# Mutating a nanobody against a Gnk2-like domain

A tryptophan, the only one in the target, sits on a strand at a site that also takes in loops and an acidic helical surface. The target is a putative Gnk2-like domain-containing protein from Pentapetalae, and the binder is a nanobody. All structures and outcomes here come from computation, and real binding may differ.

Target: MLKYADVDFIGQIDNANKIYMWNAQEVDNPTPFNEKVTELLSGLSTTASSSNPKLYATGEVELYKSTKLYGLVQCTRDVSETDCKTLLDGAISELPDCCDAKRGGRVVGGSCNFRYEIYPFVDS

Starting nanobody: QVQLVESGGGLVRTGGSLRLSCAASGSNFRHRTYKWYRQAPGLQREWIATIYSTGHPSYASSVEGRFTGSRENEETVYLYLNNLEPEDTAVYYCEVSDLRERRRYWGQGTQVTVSS

Predicted starting complex, target first:
């Protein structure tokens, strides 16, 4: 079993060393799905970086009947709110390259991360 | 056949300025992120700037406030180097990743030499 070594990222504020993961399954109608993913994550980026000491936000949006899109964004506590927004927006801008039409995606960087899925993944 | 070509390096005095260019060809770069790295003699290659497809830049702390990245179009990015110091002497490299294919593409580098 592989384990992430968070220690490798702690000493850097750096977009060069990101880990990208995606669900191999694709959606049937990519364009409106991709728009919803970007819309959700961009909104969460704003929420996480606006008077938010945890630099953390989760949310959900309806995709279509009986299916929801779930999102999470987070930055490490050592970045400013401004830097958090810049890092998250940068990572979100890479979705068309990594994760177009994928039912789930996750990007983990040294200073920020996001995840989206079509199933709930945040413990309540 | 992705190719990246850096240019604009040269010899400059302390406090001087240079503009580096990266020209990309051989693929669709609409959504690609460009990064700038540098490598001083005897040191490891160091990340210094990222320029996202949106045009937004991000910088390493060592160069923030002195260097400015910009994106002219899908195939061309710049790095403006201001207030150069001898410690900025290095070969400067442009990099683009293809995230789905897990490939990194590098240019040949352009030498920047800052004299006292």
């Amino acid at each position: 079993m592989l384990k992430y070594a968070d220690v490798d990222f702690i000493g850097q504020i750096d977009n060069a060393n990101k880990i990208y993961m995606w669900n191999a399954q694709e959606v049937d109608n990519p364009t409106p799905f991709n728009e919803k993913v970007t819309e959700l994550l961009s909104g969460l980026s704003t929420t996480a970086s606006s008077s938010n000491p945890k630099l953390y936000a989760t949310g959900e949006v309806e995709l279509y009947k009986s299916t929801k899109l779930y999102g999470l964004v987070q930055c490490t506590r050592d970045v400013s709110e401004t830097d958090c927004k810049t890092l998250l927006d940068g990572a979100i801008s890479e979705l068309p390259d990594c994760c177009d039409a994928k039912r789930g995606g996750r990007v983990v960087g040294g200073s920020c991360n996001f995840r989206y899925e079509i199933y709930p993944f945040v413990d309540s | 056949q992705v190719q990246l070509v850096e240019s604009g390096g040269g010899l400059v005095r302390t406090g001087g300025s240079l503009r580096l260019s990266c020209a990309a060809s051989g693929s669709n770069f609409r959504h690609r992120t460009y990064k700038w790295y540098r490598q001083a003699p005897g040191l490891q290659r160091e990340w210094i700037a990222t320029i996202y497809s949106t045009g937004h830049p991000s910088y390493a702390s060592s160069v923030e406030g002195r260097f400015t990245g910009s994106r002219e179009n899908e195939e061309t990015v710049y790095l403006y180097l201001n207030n150069l110091e001898p410690e900025d002497t290095a070969v400067y490299y442009c990099e683009v990743s293809d995230l789905r294919e897990r490939r990194r593409y590098w240019g040949q580098g352009t030498q920047v030499t800052v004299s006292s």

Numbering is sequential along each chain, not by an antibody scheme. Mutations are always in the binder.

Design 1. G55->A/R103->E changes a CDR2 and a CDR3 residue, neither in steady contact with the target. With both in place, the binder is predicted to far outbind the starting design, and they are kept. A55 rests against target D89, and binder R102 gains target Q12, while E103 makes no steady contact. The added methyl may help, but its effect cannot be separated from the charge reversal.

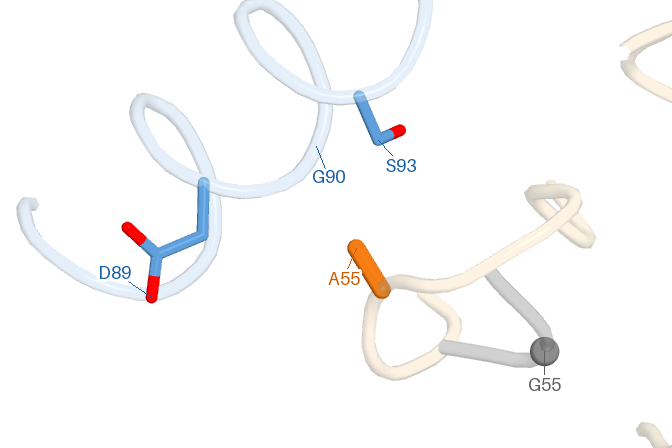
G55->A near target D89, G90 and S93, with the old binder laid onto the new pose, the old side chain gray, the new one orange and target residues blue. These views use one predicted model apiece and draw its polar contacts as dashes; some don't hold up in repeat predictions, and the text doesn't count them.

Design 2. R32->F/D98->N/L99->T/E103->D replaces R32, salt-bridged to target D97, and L99, which lies against target Y20, E94, D97 and C98. Binder D98 sits near the like-charged D97, and E103 is free. Predicted binding comes out much weaker than for design 1. The pose shifts, and T99 keeps the leucine's partners, but F32 has no steady contact. Losing the salt bridge is a plausible cost.

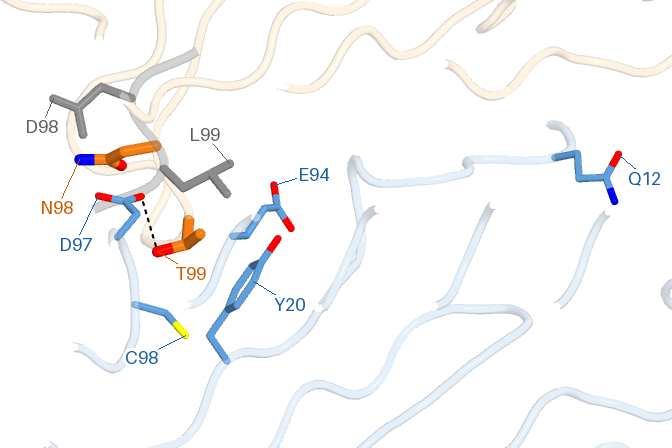
L99->T and D98->N near target Y20, E94, D97 and C98.

Design 3. R32->D/A55->D/S97->N/L99->F alters the same salt bridge and leucine, along with A55 on target D89 and S97, which grazes target D97. For this variant, the modelled interface binds far worse than design 1, and no reliable pose emerges. The new aspartates would face target D97 and D89, so repulsion may contribute.

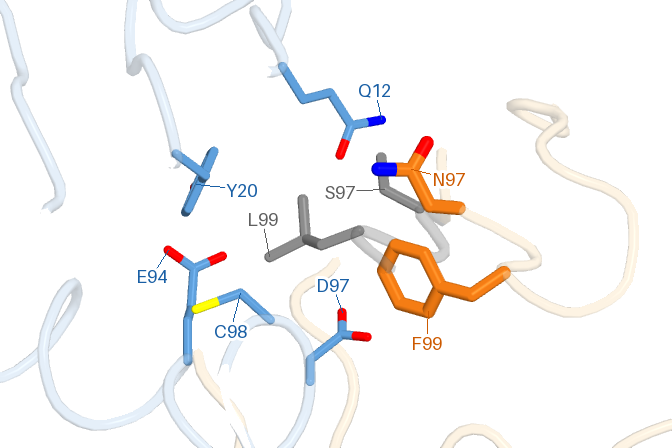
L99->F and S97->N laid onto the earlier pose, near target Y20, E94, D97 and C98.

Design 4. F29->A/S97->A/L99->F/R104->I changes S97 and L99 again, plus the noncontacting F29 and R104, which hydrogen-bonds to target N15. Versus design 1, this variant is predicted to be the stronger binder, and all four mutations carry forward. In a shifted pose, F99 reaches target I13 and W22 as well as Y20, D97 and C98, while I104 lies against I13 and N15. Binder K35 gains a hydrogen bond to target N17, and A55 eases off D89. Covering the hydrophobic strand residues probably helps, although design 3 shows that F99 is no guarantee.

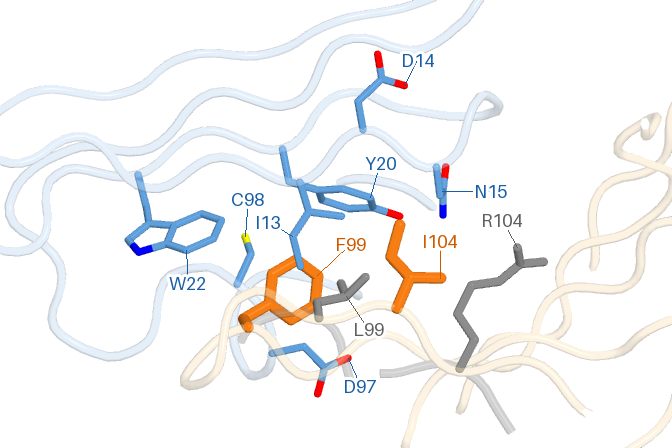
L99->F and R104->I near target I13, N15, Y20 and W22.

Design 5. K35->S/H56->N removes a lysine that hydrogen-bonds to target N17 and Y20 near the like-charged K18, and a histidine that brushes target T86. If these mutations go ahead, design 4 is expected to remain much the better binder. The pose shifts, S35 only grazes K18, and hydrogen bonds from binder Y37 to target N15 and binder Y52 to target K18 disappear. New contacts with target D83 and L87 apparently fail to compensate.

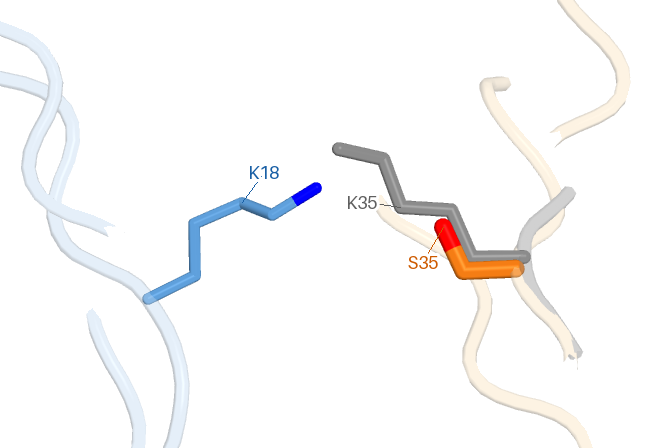
K35->S near target K18, with the old binder laid onto the new pose.

Design 6. Y34->R/K35->S pairs the same lysine mutation with one at Y34, which has no steady target contact. This leaves the predicted hold on the target about as it was, and design 4 stays the best design so far. Neither new residue makes a steady contact, while binder A97 settles against target I13. K35's hydrogen bonds thus seem dispensable here, so their loss alone is unlikely to explain design 5.

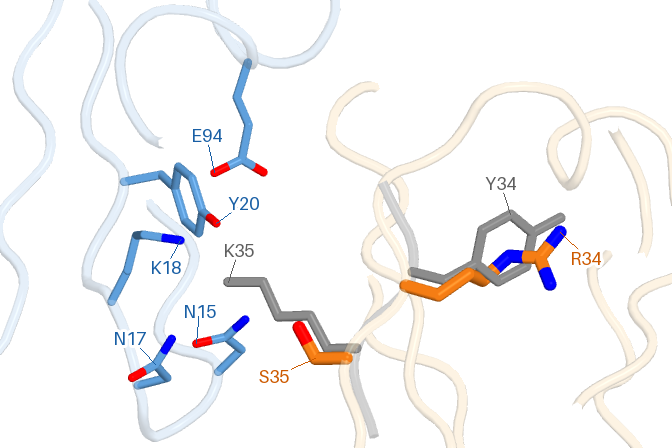
K35->S and Y34->R near target N17, K18 and Y20.

Design 7. T33->H/T50->Y/R102->F/E103->H changes T33 on target E94 and R102 on target W22, plus T50 and E103, which skim target N17 and I13. With these in place, the binder appears in the prediction to fall far short of design 4. No dependable pose forms. Rings in place of two small threonines may crowd the interface, but no single mutation can be blamed.

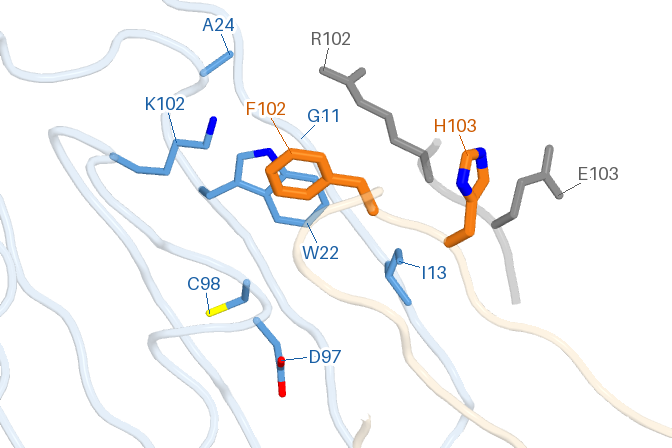
R102->F and E103->H laid onto the earlier pose, near target I13 and W22.

Design 8. T33->V/A97->P replaces the threonine against target E94 and an alanine just touching target I13. Computed binding comes out weaker than for design 4. V33 and P97 keep those same contacts, which therefore do not explain the drop. Valine lacks a hydroxyl to suit the glutamate, and proline may strain CDR3.

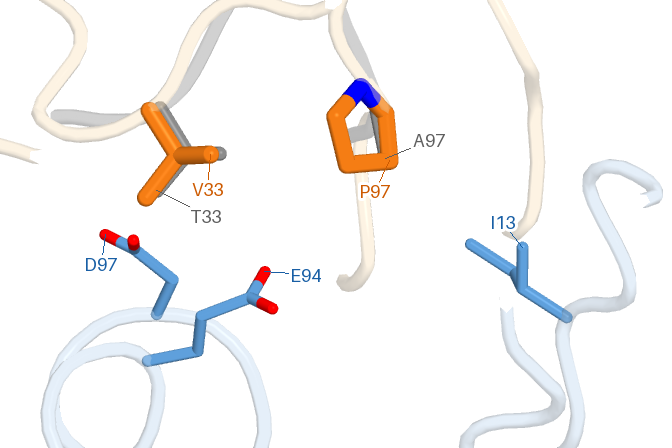
T33->V and A97->P near target I13, E94 and D97.

Design 9. Y52->F/I104->R changes a tyrosine that hydrogen-bonds to target K18 and rests on G90 and E94, and the isoleucine on target I13 and N15. For this variant, the interface is predicted to bind far worse than design 4, with no trustworthy pose. F52 cannot make the hydroxyl's hydrogen bond, and arginine, though present at 104 in design 1, may suit the shifted pose less well.

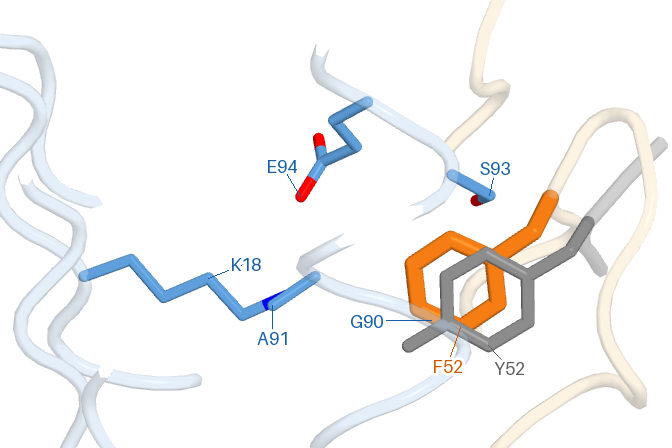
Y52->F near target K18, G90 and E94.

Design 10. A55->P/D98->E/R102->K/I104->E alters the contacts of R102 with target W22 and I104 with target I13 and N15. A55 now only brushes target D89, G90 and S93, and D98 brushes I13. Versus design 4, the variant is computed to be a much weaker binder. Its pose is uncertain. Lysine lacks arginine's flat group for lying on tryptophan, and glutamate is a poor partner for isoleucine, so either could contribute.

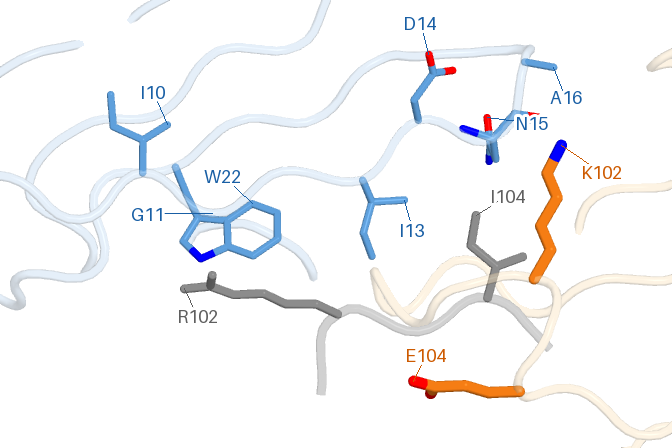
R102->K and I104->E laid onto the earlier pose, near target I13, N15 and W22.

Design 11. R32->Q/D98->T neutralizes R32, which lies on target P96 and pairs with D97, and D98, which grazes target I13. If these go ahead, design 4 is predicted to be by far the better binder. The variant finds no convincing pose. As in designs 2 and 3, losing the salt bridge is a likely cause, though R32 never changes alone.

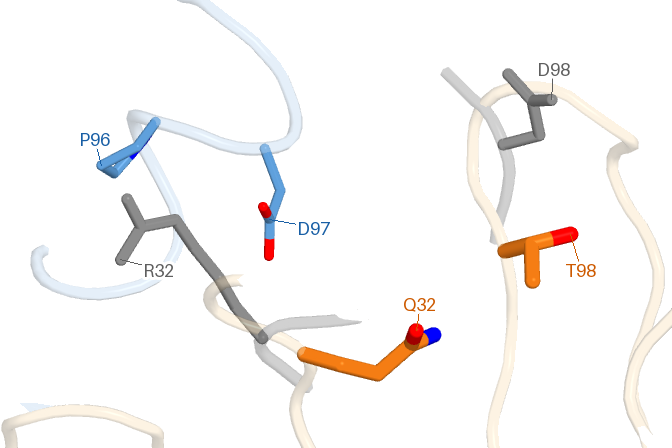
R32->Q and D98->T near target P96 and D97.

Design 12. T33->S/S58->F trims the threonine on target E94 and enlarges a serine that skims target L87. The pair leaves the modelled hold much looser than in design 4. Yet S33 hydrogen-bonds to E94, and F58 meets target D83, T86 and L87. Binder K35 trades its bonds with target N17 and Y20 for N15, and binder Y37 loses its bond to N15. The added bulk may disturb the fit, but the contacts give no clear answer.

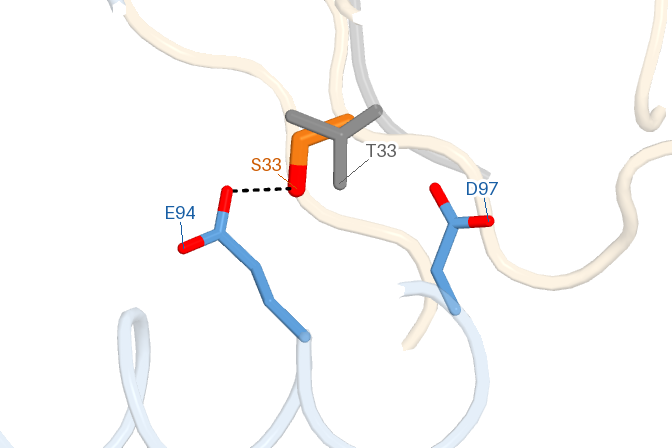
T33->S near target E94 and D97.

Design 13. T50->N/F99->L changes T50, lightly touching target N17, and F99, which spans target I13, Y20, W22, D97 and C98. With both in place, the binder is expected to underperform design 4 by a wide margin. No reliable pose results. Leucine did not reach I13 or W22 in design 1 and may be too small here, though N50 could also matter.

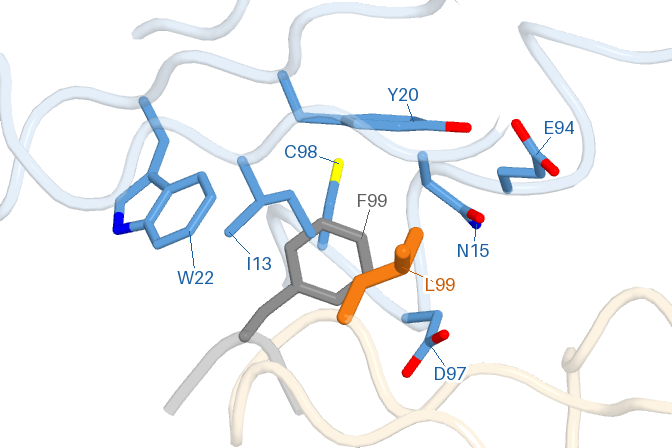
F99->L near target I13, Y20, W22, D97 and C98.

Design 14. S58->G/I104->P replaces the serine beside target L87 and the isoleucine on target I13 and N15. Predicted binding comes out far weaker than for design 4, and the pose is unresolved. Proline may distort the backbone and cover I13 poorly, while glycine may loosen CDR2.

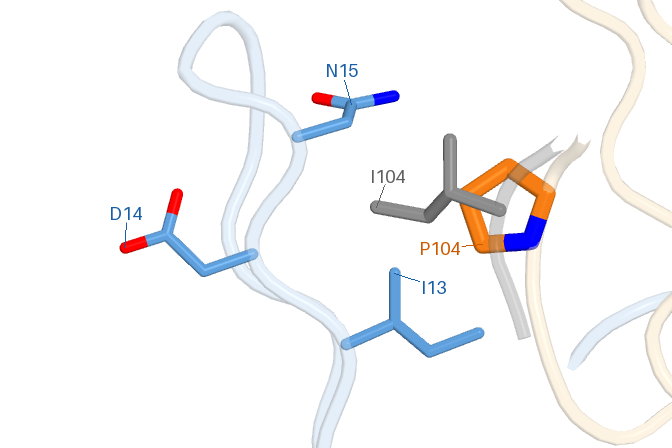
I104->P laid onto the earlier pose, near target I13, D14 and N15.

Design 15. T33->A/Y52->F/A55->G/F99->H changes T33 on target E94, Y52 bonded to target K18, the lightly touching A55, and F99 on the target's hydrophobic patch. For this variant, the computed interface binds far worse than design 4. The binder takes a different pose, with F52 against target T38, D89, I92 and S93, and H99 at S93 and E94, away from W22. Weakening several anchors together probably undoes the earlier arrangement.

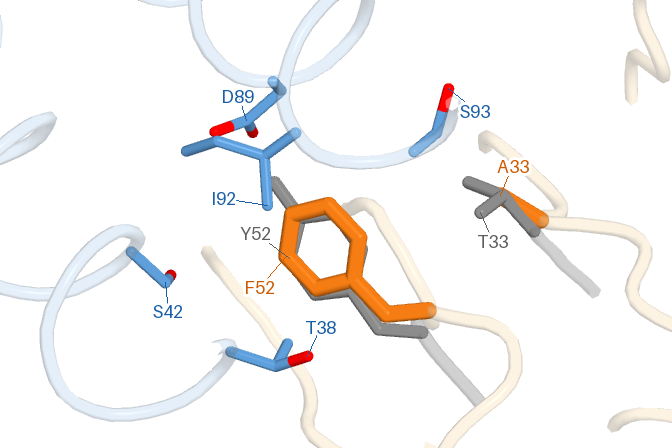
Y52->F and T33->A near target T38, D89, I92 and S93, with the old binder laid onto the new pose.

Design 16. H56->W/F99->I replaces the histidine grazing target T86 and the phenylalanine on the hydrophobic patch. Versus design 4, the variant is predicted to be the weaker binder. The pose shifts, and W56 still only grazes T86. I99 keeps target Y20, D97 and C98 but loses I13 and W22, although binder R100 moves onto W22. The smaller side chain probably covers the patch less well.

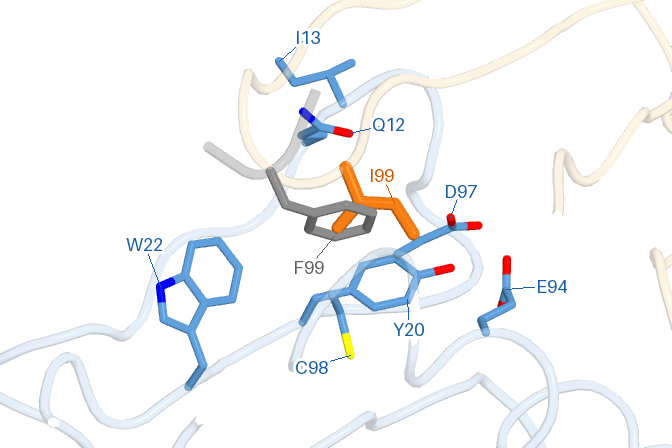
F99->I near target I13, Y20, W22, D97 and C98.

The best overall is design 4, which carries F29->A/G55->A/S97->A/L99->F/R103->E/R104->I and is predicted to bind far better than the starting nanobody.

Final nanobody: QVQLVESGGGLVRTGGSLRLSCAASGSNARHRTYKWYRQAPGLQREWIATIYSTAHPSYASSVEGRFTGSRENEETVYLYLNNLEPEDTAVYYCEVADFREREIYWGQGTQVTVSS

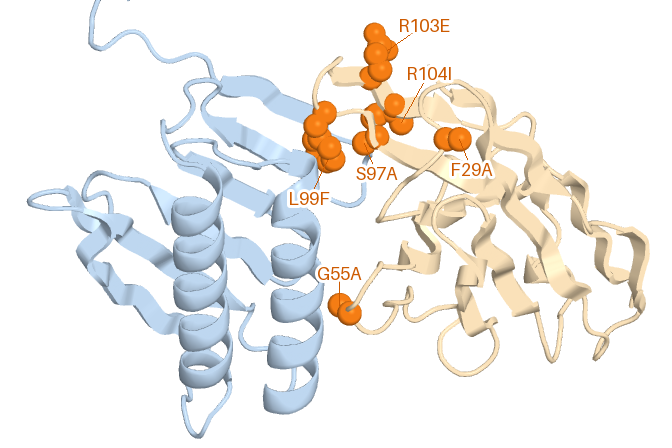
The whole final complex, with the target pale blue, the binder pale orange and side chains that differ from the start as orange spheres.

Because every design changes several residues, the role of each position remains an inference. The predictions favor hydrophobic cover for the target's strands: phenylalanine at binder position 99 across I13, Y20 and W22, and isoleucine at 104 against I13 and N15, with binder R102 lying on W22. On the acidic helical surface, they favor arginine at 32 to pair with target D97, threonine at 33 against E94, and tyrosine at 52, whose hydroxyl reaches target K18. Binder Y37 and E95 add hydrogen bonds to target N15, whereas K35 can be replaced in at least one setting.

The predictions disfavor losing the positive charge at binder position 32, placing acids opposite target D89 and D97, shrinking F99, and putting a charge or proline at 104 in this pose. Large rings added at the edge, at 56 or 58, bring no predicted gain in the combinations tried.